The target is a bacterial diadenosine tetraphosphate hydrolase.

Target sequence: MNCPFCRREELPVVLSNEYSFAIFDKYPVTPGHMLIIPKRHVSSWFDITKEERDSILELIEEGKKLLDVNFHPDGYNIGVNIGKAAGQTIFHLHVHLIPRYEGDIDNPTGGVRGVIPERRIYKRRL

Starting binder sequence: QKNFKVLVAYYKQQLKYMQEDLGDSEVYKKAIEVLEEIEKKGEKGSEELFKELSELMRKIYKEYRKKRKEQ

The predicted pose of the binder on its target:
């Protein structure tokens, strides 16, 4: 098949469990950017089984521990892109575990709100 | 230790990925030299070299992002 995540033997897998595996992103946003990926070809978080969800959550925790020890990040963003409208380009589910470092951008306020860049930071009237 | 192998594999992959864009960069060439020294020394005695490599990689990412924006 032409899915880049379906041939695990050809990927630099760093963590694995029963239903999922993890790799470092080939195009990292920050040092240590990891992808956690179900072994089954499924495109959406909303279509995985309970067992697959539990496996992925376990590897997110294991991935965080690996990143804490080796990269010492100051924070994390976790997210998925589901559907083309949300920017999904590979239709095999991959959870982004993105380590963050103080100063990696000038003003990180809002975090994942930045999926709509103009609305990442909102102003609250007092 | 498993952390050593994971870090070496990560840096090798990232440097290979950026070679076409930054292979002539002095920071990139230094990072390659440091990584080669880490591989030669092995787990013990490479902590300072990993710190140096991490600093070089931050500079490399800055150069890489700059080149992508200029395209």
């Amino acid at each position: 098949m032409n899915c880049p995540f379906c041939r695990r033997e050809e990927l630099p897998v760093v963590l694995s469990n029963e239903y999922s595996f993890a790799i470092f992103d080939k195009y990292p946003v920050t040092p240590g950017h990891m992808l956690i990926i179900p072994k089954r070809h499924v495109s959406s978080w909303f279509d995985i089984t309970k067992e697959e969800r539990d496996s992925i959550l376990e590897l997110i925790e294991e991935g965080k521990k690996l990143l804490d020890v080796n990269f010492h990040p100051d924070g994390y963003n976790i997210g998925v892109n589901i559907g083309k409208a949300a920017g999904q380009t590979i239709f095999h589910l991959h959870v982004h575990l993105i380590p963050r470092y103080e100063g990696d951008i000038d003003n990180p306020t809002g975090g994942v709100r930045g999926v709509i860049p103009e609305r990442r930071i909102y102003k609250r009237r007092l | 230790q498993k952390n050593f192998k994971v870090l070496v594999a990560y840096y090798k992959q990232q440097l290979k990925y950026m070679q076409e864009d930054l292979g002539d960069s002095e920071v990139y060439k230094k990072a390659i030299e440091v990584l080669e020294e880490i591989e030669k020394k092995g787990e013990k005695g490479s902590e300072e070299l990993f710190k140096e490599l991490s600093e070089l990689m931050r500079k490399i990412y800055k150069e890489y992002r700059k080149k992508r924006k200029e395209q």

All structures here are computed, and each outcome rests on a predicted interface score rather than a measured affinity.

Q: The binder's Tyr10 lies against the target's Phe24, Pro31, Gly32 and Phe71 and hydrogen-bonds to the Gly32 backbone, while its Gln13 grazes target Lys26. What happens with threonine in place of Tyr10 and leucine in place of Gln13?

A: The mutant is predicted to bind worse, so the starting design remains the incumbent, the best so far. Its placement on the target is too uncertain to assign contacts. Threonine probably cannot fill the space left by the ring, though the leucine may share the blame.

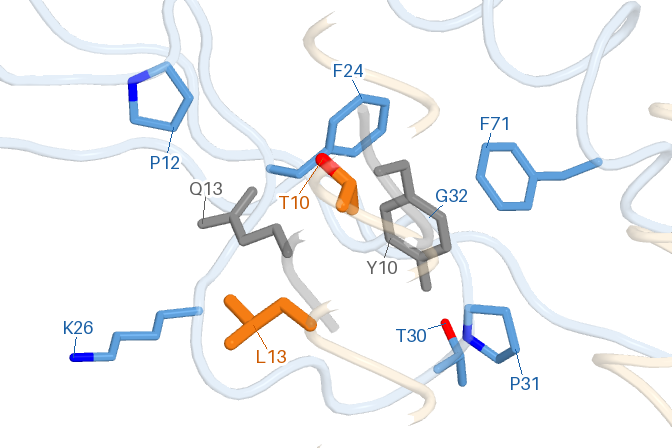
Threonine in place of Tyr10 and leucine in place of Gln13, with old side chains gray, new ones orange, and target residues including Phe24, Lys26, Gly32 and Phe71 blue. These views use one predicted model apiece and draw its polar contacts as dashes; the text follows the consensus of the predictions, so the two can differ.

Q: What about lysine in place of Asn3, with phenylalanine in place of both Gln13 and Tyr61? In the binder, Asn3 has no lasting partner, Gln13 brushes target Lys26, and Tyr61 rests on target Pro31.

A: Predicted binding is about the same, and the incumbent stays. Lys3 meets target Leu66, Phe13 leans on target Lys26, and Phe61 spreads along the target loop from Pro28 to Pro31. The broader contact brings no evident benefit.

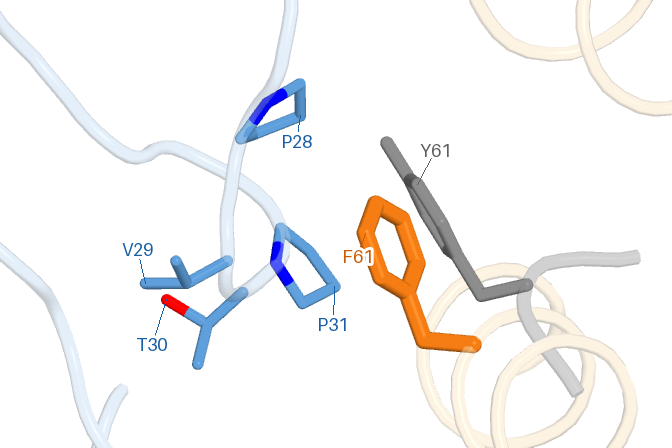
Phenylalanine in place of Tyr61, with target Pro28, Val29, Thr30 and Pro31.

Q: Val6, on the binder's first helix, touches target Phe24. How does phenylalanine in place of Val6 fare?

A: It is roughly level by the score and is not kept. The ring reaches the target's Leu66, Asn70 and Phe71 as well as Phe24, and the binder shifts, bringing its Tyr64 and Arg68 against target Tyr27. The shift may simply trade one fit for a comparable one.

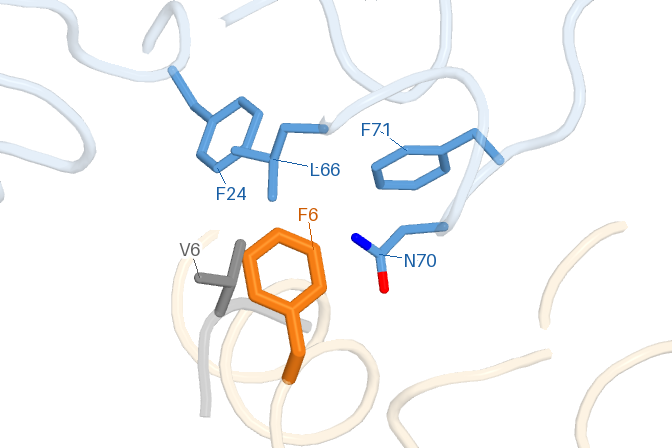
Phenylalanine in place of Val6, with target Phe24, Leu66, Asn70 and Phe71.

Q: The binder's Leu7 sits against target Asn70 and Phe71, and its Tyr61 against target Pro31. What follows from lysine in place of Leu7 and isoleucine in place of Tyr61?

A: Expected binding hardly moves, and neither is retained. Lys7 keeps only the Asn70 contact, while Ile61 covers target Pro28 through Pro31. The binder settles differently, with its Val6 leaving target Phe24. Gains along the loop may offset losses at the target's phenylalanines.

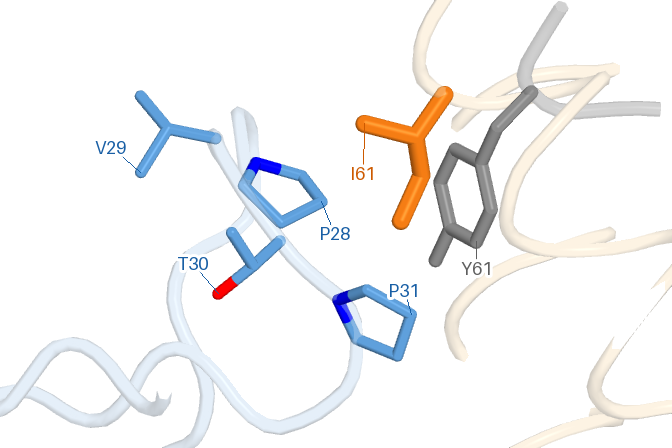
Isoleucine in place of Tyr61, with the target loop from Pro28 to Pro31.

Q: What comes of tyrosine in place of Asn3, phenylalanine in place of Tyr61 and tyrosine in place of Arg65? Of these binder residues, only Tyr61 has a steady partner, target Pro31.

A: The combination is predicted to boost binding greatly and becomes the incumbent. Tyr3, in the binder's opening loop, lies on target Leu15 and Leu66. On the third helix, Phe61 covers target Pro28 through Pro31, and Tyr65 hydrogen-bonds to the Pro28 backbone. New hydrogen bonds also join binder Gln1 to target Asn70 and binder Lys62 to the backbone of target Gly103. The tyrosines plausibly anchor separate parts of the interface, but no single substitution can take the credit.

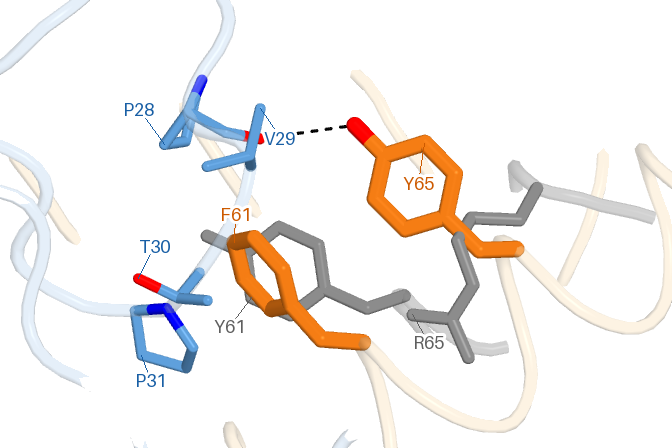
Phenylalanine in place of Tyr61 and tyrosine in place of Arg65, with target Pro28 through Pro31.

Q: Binder Tyr3 now touches target Leu15 and Leu66, and binder Val6 touches target Val14 and Phe24. What is the effect of phenylalanine in place of Tyr3 and arginine in place of Val6?

A: This mutant is expected to be a weaker binder and is dropped. Phe3 meets the target's Val14, Phe24, Leu66 and Asn70, while Arg6 lies along target Pro12 and Val14 and hydrogen-bonds to the Val13 backbone. Binder Tyr10, however, loses its bond to target Gly32 and its contact with Phe71, and binder Gln1 releases target Asn70. Those losses may outweigh the gains.

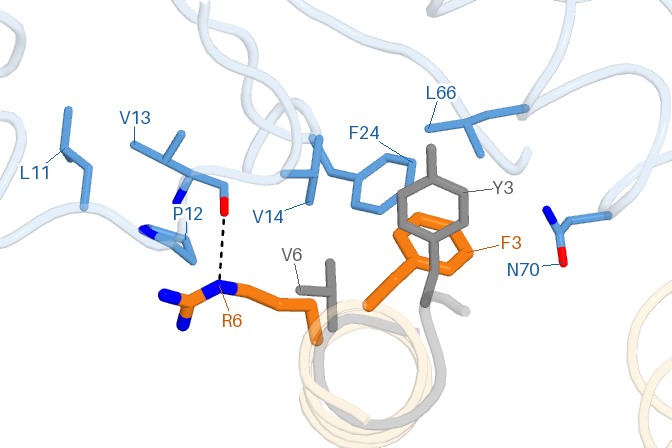
Phenylalanine in place of Tyr3 and arginine in place of Val6, with target residues including Val13, Val14, Phe24 and Leu66.

Q: How about asparagine in place of Tyr17 and alanine in place of Ser54? The binder's Tyr17 rests on target Tyr27, and its Ser54 skims target Asn70, Phe71 and His72.

A: The pair is predicted to bind better, and both are carried forward. Asn17 only grazes target Lys26, and Ala54 only grazes target Asn70, so the contacts do not explain the gain. Alanine's preference for helices might help steady the third helix.

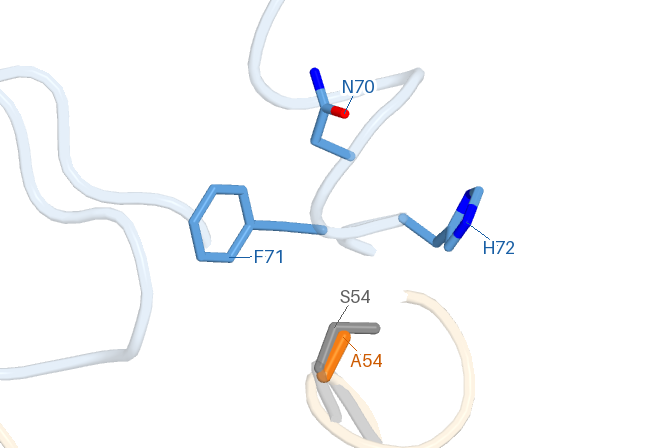
Alanine in place of Ser54, with target Asn70, Phe71 and His72.

Q: In this incumbent, Val6 contacts target Val14 and Phe24. What does phenylalanine in place of Val6 do here?

A: It is predicted to diminish binding, so valine stays. The ring lies on target Val13 and Val14, while binder Leu7 loses target Phe24 and binder Gln1 loses its bond to target Asn70. The same substitution is neutral in the starting design, which suggests that the remodelled interface has less room for it.

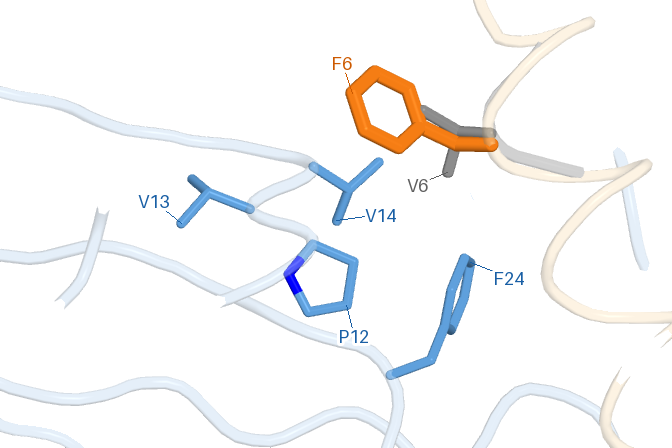
Phenylalanine in place of Val6, with target Pro12, Val13, Val14 and Phe24.

Q: The binder's Tyr11 leans on target Phe71 from the first helix. What happens with leucine in place of Tyr11?

A: The prediction is essentially unchanged, as is the incumbent. Leucine keeps the Phe71 contact, so a ring seems unnecessary here. Among other adjustments, binder Tyr3 takes over from Gln1 in bonding to target Asn70, and binder Tyr10 switches its backbone partner from target Gly32 to Asp25.

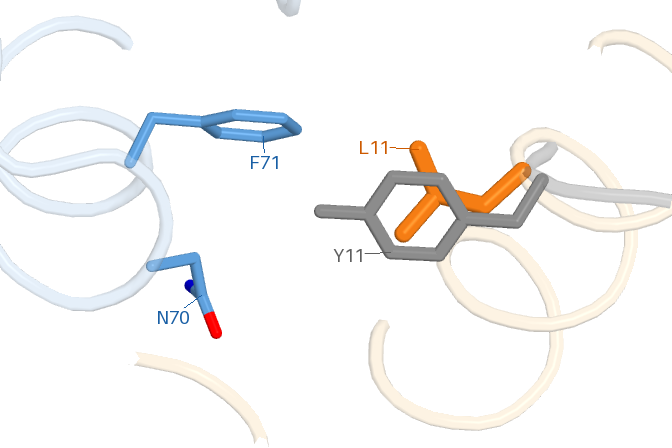
Leucine in place of Tyr11, with target Asn70 and Phe71.

Q: Binder Gln1 hydrogen-bonds to target Asn70, binder Gln14 touches target Pro28, and binder Phe50 has no stable target contact. What of asparagine in place of Gln1, alanine in place of Gln14 and methionine in place of Phe50?

A: The mutant is inferior by the score and is set aside. Asn1 preserves the hydrogen bond, but neither Ala14 nor Met50 holds onto the target. Alanine may be too small beside Pro28, or methionine may disturb the binder's own packing; the effects cannot be separated.

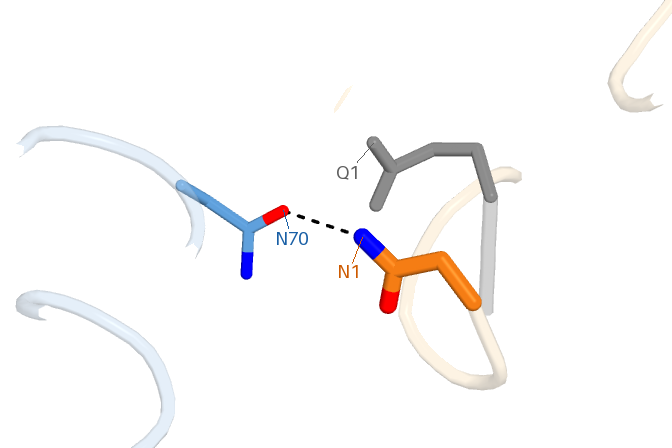
Asparagine in place of Gln1, with target Asn70.

Q: Met57, on the binder's third helix, just brushes target Pro31. How does glutamate in place of Met57 fare?

A: It is expected to make a stronger binder, and this mutant becomes the incumbent. Glu57 settles against Pro31. On the binder's first helix, Gln13 meets target Lys26, and Asn17 bonds to the Lys26 backbone and touches target Tyr27. Binder Lys62 and Tyr65 give up their bonds to target Gly103 and Pro28. With no salt bridge seen for the glutamate, the benefit may come from closer seating along the loop.

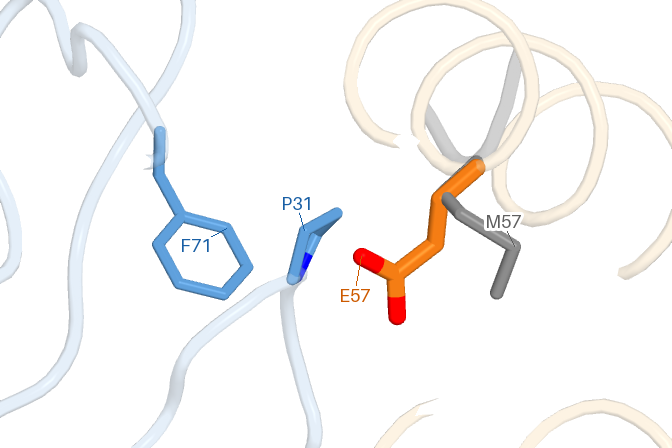
Glutamate in place of Met57, with target Pro31 and Phe71.

Q: The binder's Gln14 lies against target Pro28. What results from valine in place of Gln14?

A: The mutant is superior by the score and takes over as incumbent. The new valine only skims Pro28, but binder Tyr10 now reaches that proline, while binder Arg58 loses a bond to the backbone of target Phe71. Valine may make room for Tyr10 while supplying nonpolar bulk that alanine lacks.

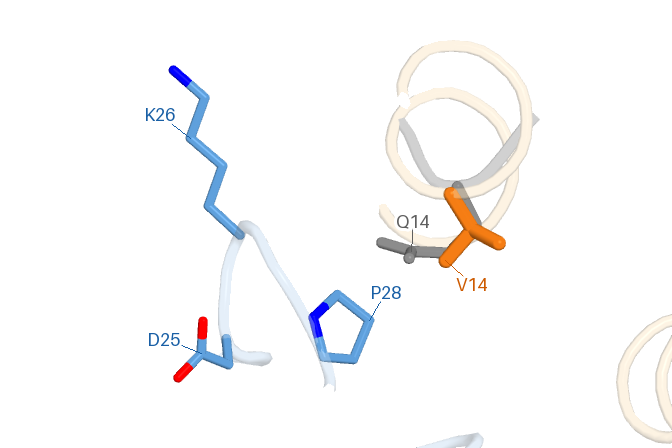
Valine in place of Gln14, with target Asp25, Lys26 and Pro28.

Q: Binder Phe61 covers target Pro28 through Pro31. What does tyrosine in place of Phe61 do?

A: Predicted binding holds about steady, and phenylalanine is kept. Tyrosine covers the same stretch and adds a hydrogen bond to the Pro28 backbone. That bond may only repay the cost of stripping water from the hydroxyl.

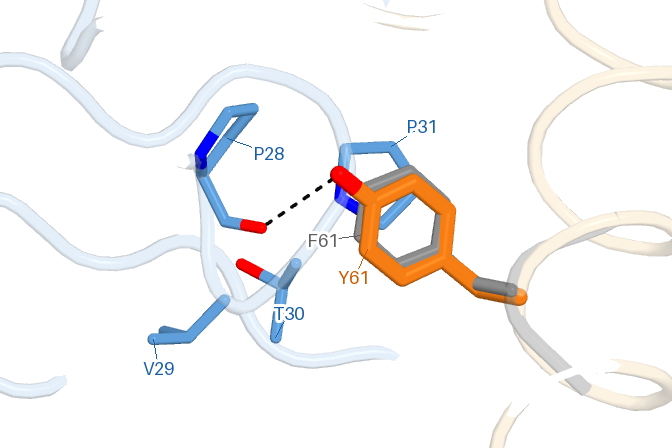
Tyrosine in place of Phe61, with target Pro28, Val29, Thr30 and Pro31.

Q: Glu26, on the binder's second helix, makes no lasting contact with the target. What about proline in place of Glu26?

A: The score shows no real difference, so the incumbent stands. Proline likewise finds no target partner. It often disrupts helices, but may be tolerated here because it sits near the start of one.

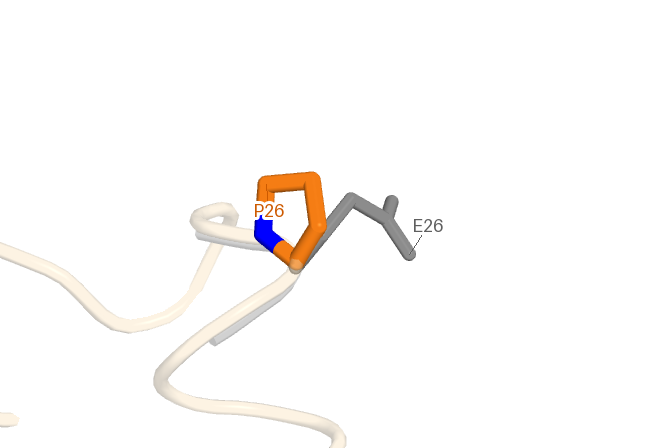
Proline in place of Glu26, with no target residue near enough to draw.

Q: Binder Val6 now rests on target Val14. What follows from histidine in place of Val6?

A: The mutant is expected to bind about equally well and is not adopted. Histidine keeps that contact and hydrogen-bonds to the backbone of target Val13, while binder Arg58 regains its bond to target Phe71. As with arginine at this position, reaching Val13 appears to offer no net advantage.

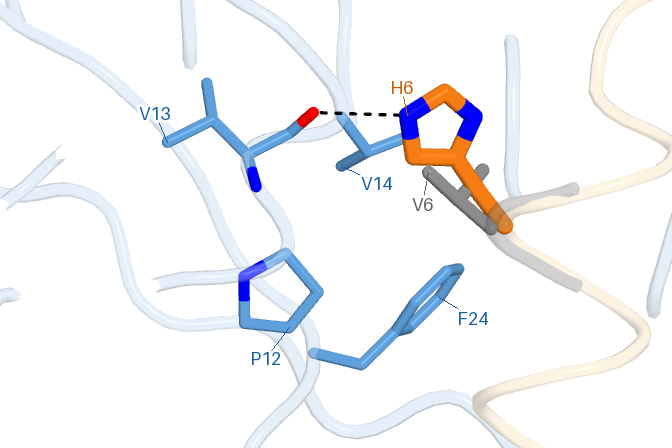
Histidine in place of Val6, with target Pro12, Val13, Val14 and Phe24.

Q: The binder's Glu57 sits against target Pro31. What happens with tyrosine in place of Glu57?

A: It is predicted to bind far worse, and glutamate stays. Tyrosine still touches Pro31, but the binder's Tyr10, Gln13 and Asn17 lose their packing against target Pro28, Lys26 and Tyr27, respectively. Added bonds from binder Arg58 and Tyr65 do not compensate. The bulky ring may tip the first helix away from the loop.

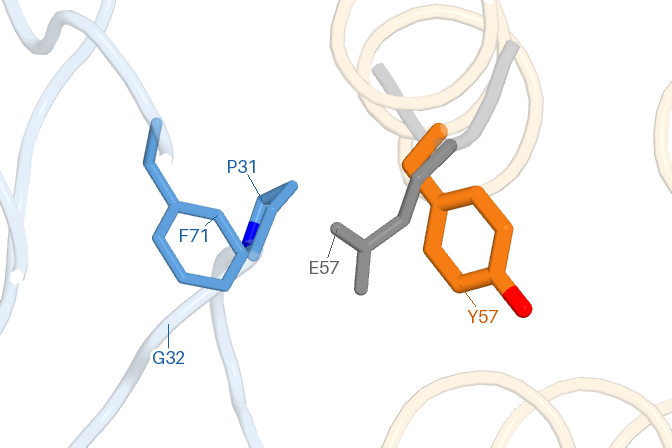
Tyrosine in place of Glu57, with target Pro31, Gly32 and Phe71.

Q: Which design is best overall?

A: The last incumbent, predicted to bind far better than the start through a confidently modelled interface. It carries Tyr3, Val14, Asn17, Ala54, Glu57, Phe61 and Tyr65.

Its sequence: QKYFKVLVAYYKQVLKNMQEDLGDSEVYKKAIEVLEEIEKKGEKGSEELFKELAELERKIFKEYYKKRKEQ

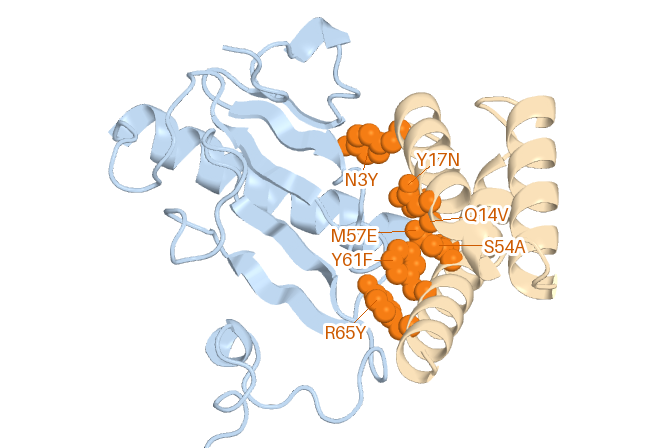
The whole final complex, with the target pale blue, the binder pale orange, and side chains that differ from the start as orange spheres.

Q: What does this target want from a binder?

A: The predictions favor covering the target's nonpolar patch of Val14, Phe24, Leu66 and Phe71 while fitting closely along its loop from Lys26 to Gly32. On the binder, aromatic Tyr3, compact Val6 and aliphatic Leu7 serve the patch, and Tyr10 spans patch and loop with a ring and a hydrogen bond.

Along the loop, they favor a binder with valine at 14, glutamate at 57 and a sizeable hydrophobic side chain at 61, where phenylalanine and tyrosine do about equally well. Binder Asn17 and Tyr65, neither tested alone, offer hydrogen bonds to the backbone of target Lys26 and Val29. Binder Gln1 bonds to target Asn70, binder Arg58 lies on target Tyr101, and binder Lys69 forms a salt bridge with target Asp106.

The predictions argue against tyrosine at binder position 57 and phenylalanine at 6. Less certainly, since each comes with other substitutions, they disfavor threonine at 10, arginine at 6 and alanine at 14. Extra contacts alone often bring no predicted gain, especially when they displace those of the first helix.